Researcher: The target is the YdaS antitoxin of the YdaST toxin-antitoxin system from Enterobacteriaceae: MTLEDDKKAALKLAGHALYGERWQTELGRELGLSDGRRIRQWLSGDRNIPEGVMKDISRLLAEKKLEIERVIAGFPQIPD

The starting nanobody is: QVQLVESGGGLVQAGGSLRLSCAASGSSSSINVMGWYRQAPGKQRELVATILRSGEPEYADSVKGRFTISRDNAKNTVYLQMNSLKPEDTAVYYCRHVTLEDYRLKFYWGQGTQVTVSS

How does it sit?

Modeller: All structures and binding effects here are computed, not measured, and numbering is sequential along each chain. The nanobody lies against target helices, with I31, V33, V98, L100, Y103, L105 and F107 covering a patch around the target's A9, A10, L13 and L61. Framework residues Y37 and L47 rest on target D5. The binder's E58, R96 and D102 form salt bridges with target K8 and K12, D6, and K65, respectively. This design is the first baseline.

Researcher: What happens with L100I and Y103L together?

Modeller: That is a large predicted loss. In the baseline, these CDR3 residues share target L61, with L100 also on target L13 and Y103 on target K65 and I68. The mutant has no reliable pose, and either substitution could be responsible.

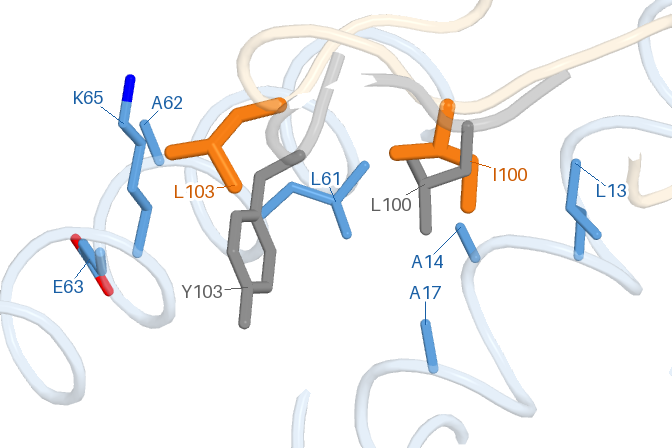
L100I and Y103L overlaid on the baseline pose near target L13, L61 and K65, with old side chains gray, new ones orange and target residues blue. Throughout, dashed lines are the polar contacts of just the one model drawn; some don't hold up in repeat predictions, and the text doesn't count them.

Researcher: And Y103H?

Modeller: Predicted binding is sharply reduced, and placement becomes uncertain. Histidine is smaller and more polar, so it probably covers target L61, K65 and I68 less well.

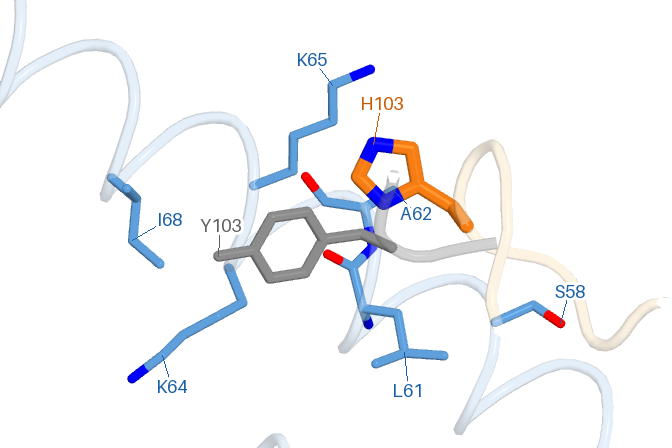
Y103H overlaid on the baseline pose near target L61, K65 and I68.

Researcher: What about L100I alone?

Modeller: It comes out behind in the prediction, though less drastically, with no dependable pose. Isoleucine branches nearer the backbone, which may fit poorly against target L13 and L61 with these binder neighbours.

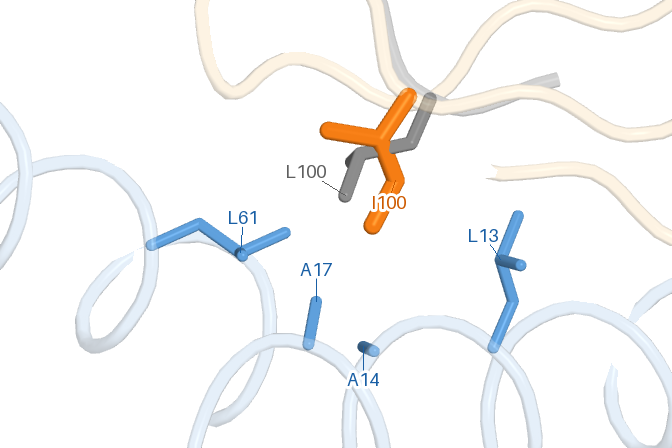
L100I beside target L13, A14, A17 and L61.

Researcher: How does R96Q fare?

Modeller: It gives a large predicted loss and no clear pose. Neutral glutamine cannot keep this CDR3 arginine's salt bridge to target D6, which suggests the charge matters.

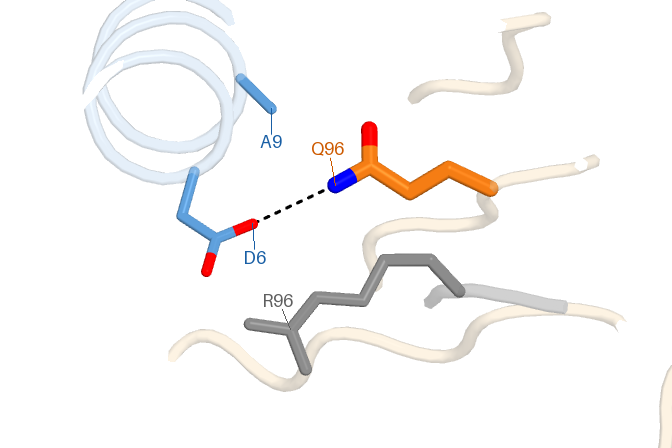
R96Q beside target D6 and A9.

Researcher: What does D102W do?

Modeller: Predicted binding is greatly reduced. This CDR3 aspartate lies against target K65 and pairs with its charge. Tryptophan removes that charge and adds bulk, and either may explain the unresolved pose.

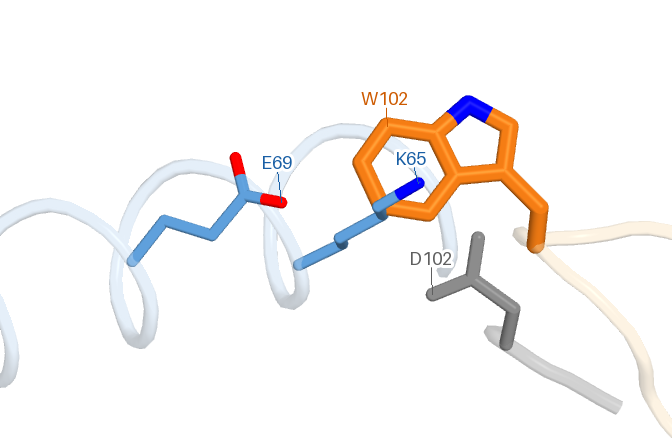
D102W overlaid on the baseline pose near target K65 and E69.

Researcher: And S28G with E56D?

Modeller: The pair is a predicted loss, with placement uncertain. Neither S28 in CDR1 nor E56 in CDR2 consistently touches the target, so contacts don't explain it.

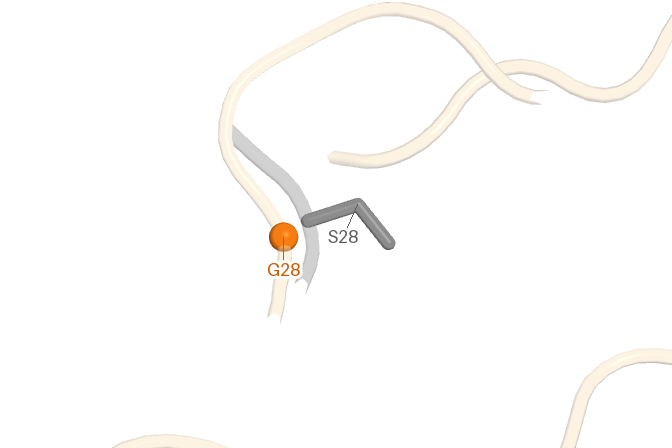
S28G, with no target residue near enough to draw.

Researcher: How about L100M?

Modeller: The mutant comes out far behind in the prediction, lacking a settled pose. Methionine is hydrophobic but unbranched and flexible, so it may nestle less firmly against target L13 and L61.

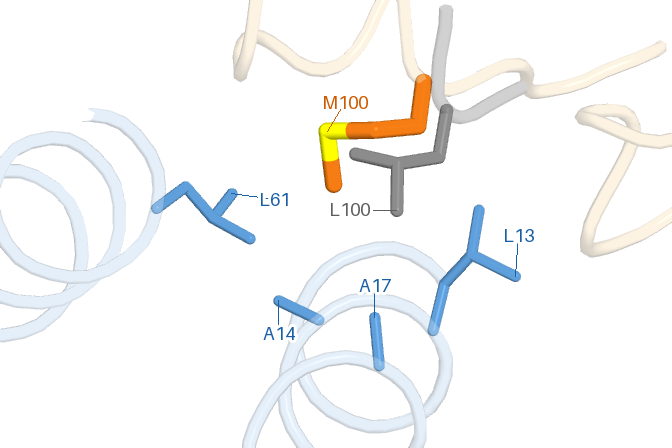
L100M overlaid on the baseline pose near target L13 and L61.

Researcher: What follows from V33M?

Modeller: A large predicted loss. This CDR1 valine sits against target A9 and L13, where a longer side chain may not fit, though no trustworthy pose shows that.

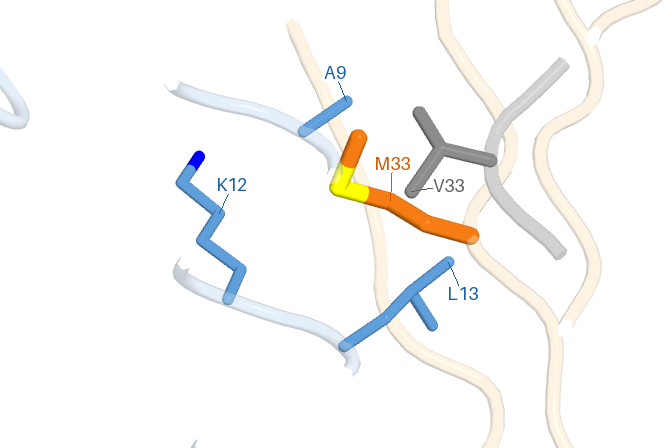
V33M beside target A9, K12 and L13.

Researcher: What about N32H with R104S?

Modeller: Predicted binding is much reduced, and the pose is unclear. N32 in CDR1 only grazes target L13, and R104 in CDR3 has no lasting contact, so the interface offers little explanation. The starting design remains the baseline.

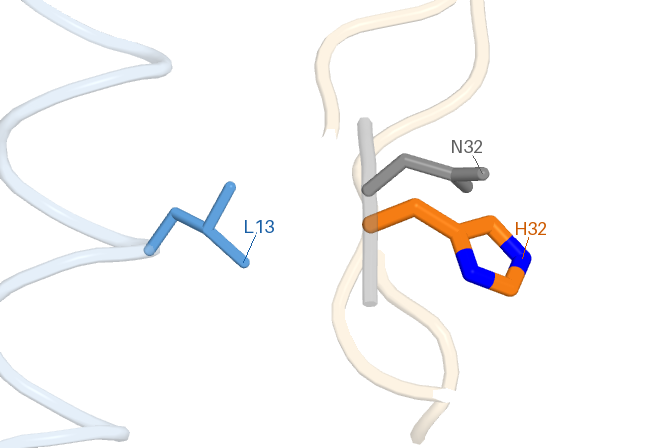
N32H beside target L13.

Researcher: What does I31L do?

Modeller: Predicted binding is improved. In CDR1, isoleucine rests on target L13, whereas leucine only brushes it. Elsewhere, binder L52 gains contact with target K12, and binder Y103 with target K64, so the benefit may come from a shift in seating. This mutant becomes the baseline.

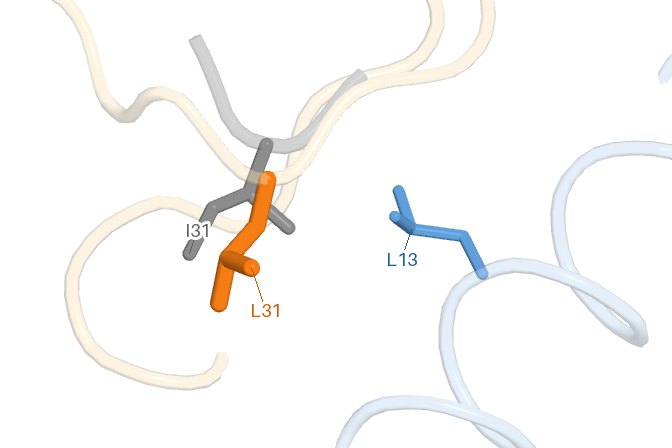
I31L beside target L13.

Researcher: On that baseline, how do E58N and L105F fare?

Modeller: They come out far behind in the prediction, without a reliable pose. Asparagine gives up the CDR2 salt bridge to target K12, while phenylalanine may crowd target A10, where CDR3's L105 sits. Their effects can't be separated.

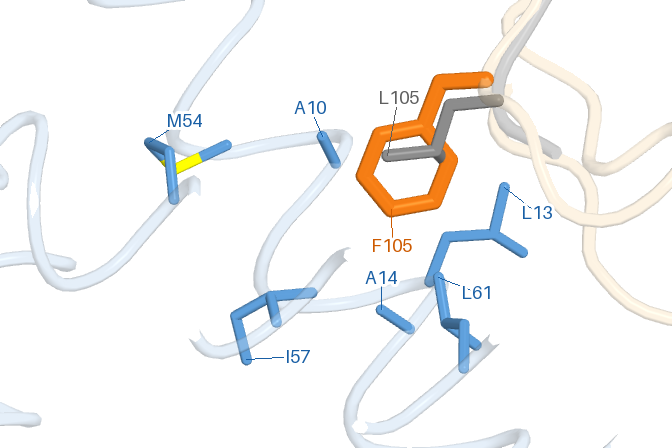
L105F overlaid on the baseline pose near target A10, L13 and L61.

Researcher: And Y103H with L105V?

Modeller: The result is a large predicted loss, with placement unresolved. Y103 now lies along target K64 and K65, and L105 on target A10. Both side chains shrink, but histidine alone already fares badly in the starting design, so valine's share is unknown.

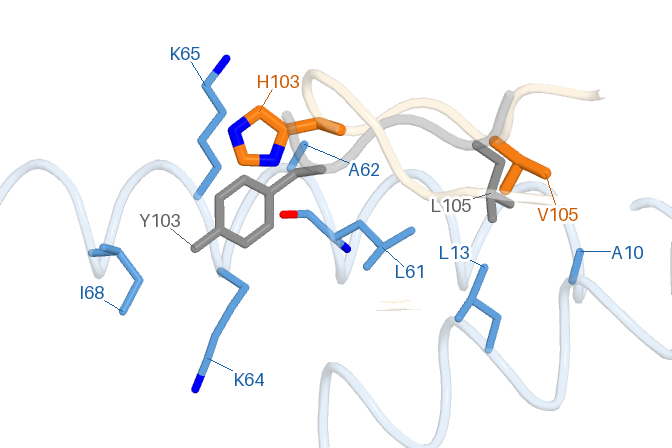
Y103H and L105V overlaid on the baseline pose near target A10, K64 and K65.

Researcher: What about Y103E?

Modeller: Predicted binding is strongly reduced, and no clear pose emerges. Glutamate could in principle pair with target K64 or K65, but tyrosine's broad ring against their hydrocarbon stems seems more valuable.

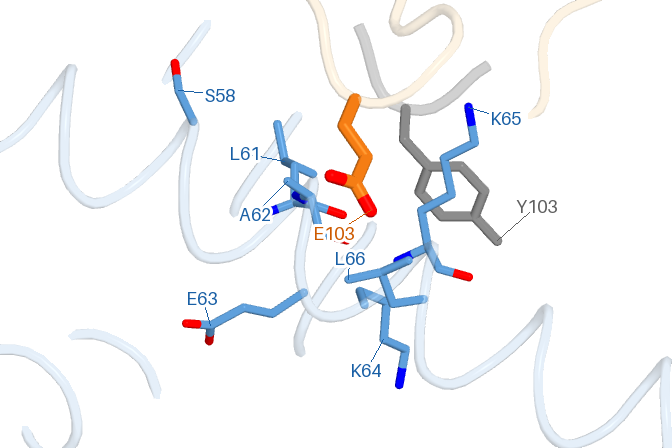
Y103E overlaid on the baseline pose near target L61, K64 and K65.

Researcher: How do V33I and Y103L do?

Modeller: Together they bring a large predicted loss and an uncertain pose. Isoleucine adds bulk by target A9 and L13, while leucine removes the ring from target K64 and K65. Either could be costly.

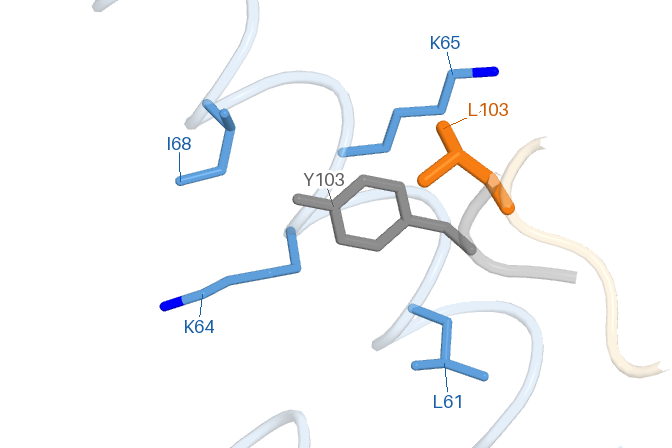
Y103L overlaid on the baseline pose near target L61, K64, K65 and I68.

Researcher: And E58W?

Modeller: It falls far behind in the prediction, with no settled placement. Bulky, uncharged tryptophan cannot form glutamate's salt bridge with target K12, so an acid appears better suited here.

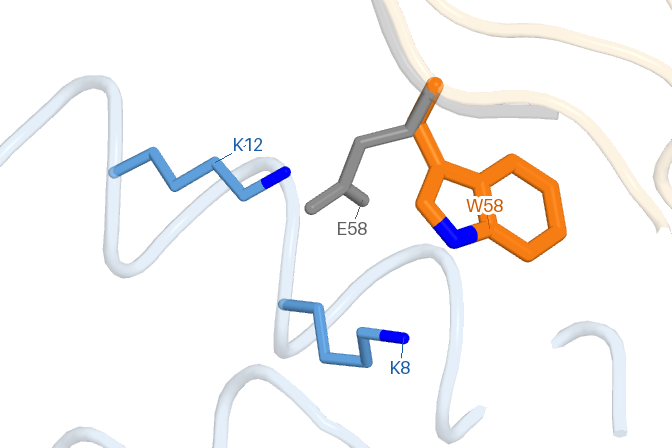
E58W overlaid on the baseline pose near target K8 and K12.

Researcher: What happens with D102G and Y103L?

Modeller: Predicted binding is greatly reduced, leaving no dependable pose. The mutant loses both the charge paired with target K65 and the ring along target K64 and K65. Glycine may also loosen CDR3.

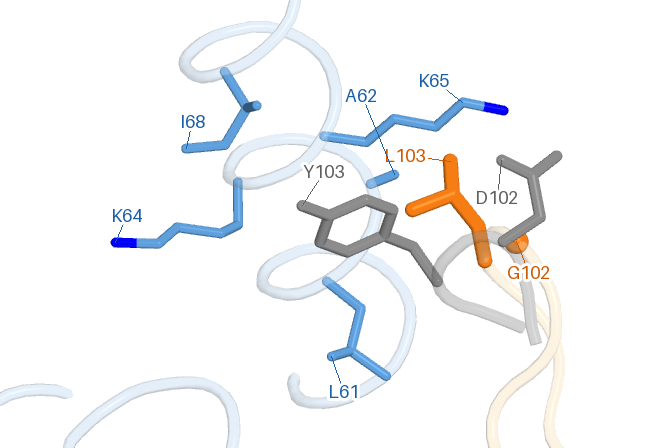
D102G and Y103L overlaid on the baseline pose near target K64 and K65.

Researcher: What about R96G with Y103V?

Modeller: That is a large predicted loss, with the pose in doubt. Glycine abandons the salt bridge to target D6, and valine probably covers little of target K64 and K65. Neither can be singled out.

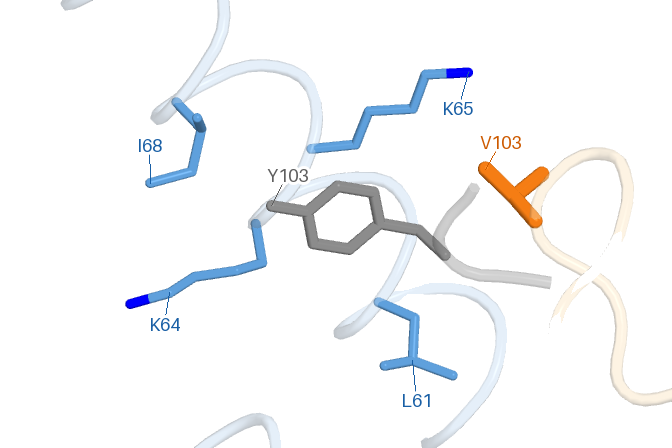
Y103V overlaid on the baseline pose near target L61, K64 and K65.

Researcher: And Y103I?

Modeller: It comes out far behind in the prediction and cannot be placed reliably. Hydrophobicity alone seems insufficient against target K64 and K65; tyrosine's flat shape, reach or hydroxyl may be needed. The I31L mutant remains the baseline.

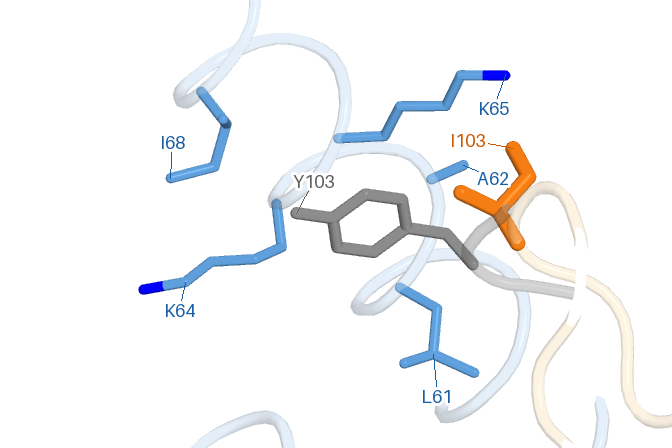
Y103I overlaid on the baseline pose near target L61, K64 and K65.

Researcher: How do V98I and L100I fare?

Modeller: They give a predicted gain and are kept. In CDR3, position 98 trades target A9 for D6 while retaining A10, and position 100 adds target A14 to L13 and L61. Binder Y37 gains hydrogen bonding to target D6, and binder F107 moves from target D6 to A10. Binder V33 and L52 lose target A9 and K12, respectively.

The added bulk at 98 may reseat the loop. Since L100I alone is a predicted loss in the starting design, its fit seems to depend on V98I, I31L or both, but V98I is never tested alone.

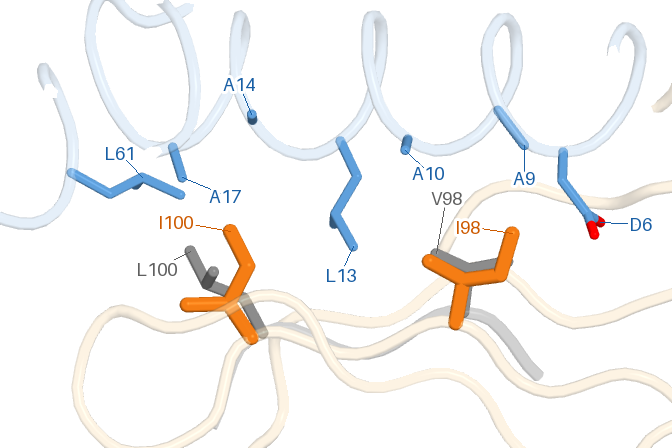
V98I and L100I beside target D6, A10, L13, A14 and L61.

Researcher: Which design is best overall?

Modeller: The one carrying I31L, V98I and L100I: QVQLVESGGGLVQAGGSLRLSCAASGSSSSLNVMGWYRQAPGKQRELVATILRSGEPEYADSVKGRFTISRDNAKNTVYLQMNSLKPEDTAVYYCRHITIEDYRLKFYWGQGTQVTVSS

It comes out far ahead of the start in the prediction, with moderate confidence in its interface.

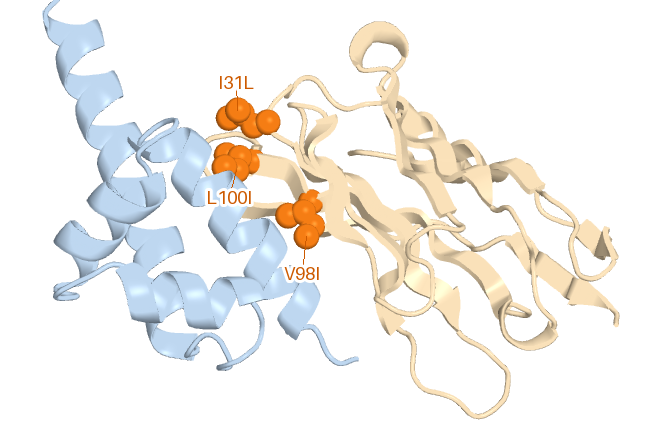
The final complex, with the target pale blue, the binder pale orange and changed side chains as orange spheres.

Researcher: What does this target want from a binder?

Modeller: The predictions favor branched hydrophobic side chains over the target's A10, L13, A14 and L61, supplied by binder V33, I98, I100 and L105, with F107 alongside. They favor complementary charges around that patch: binder E58 for target K8 and K12, binder R96 for target D6, and binder D102 for target K65. Binder Y103 lies along target K64 and K65, while framework Y37 hydrogen-bonds to target D6 and joins L47 on target D5.

They argue against removing those charges, replacing Y103 with any of the smaller residues tried, or putting methionine at 33 or 100. The predicted gains come from subtle changes among branched hydrophobic residues, whose value appears to depend on their neighbours.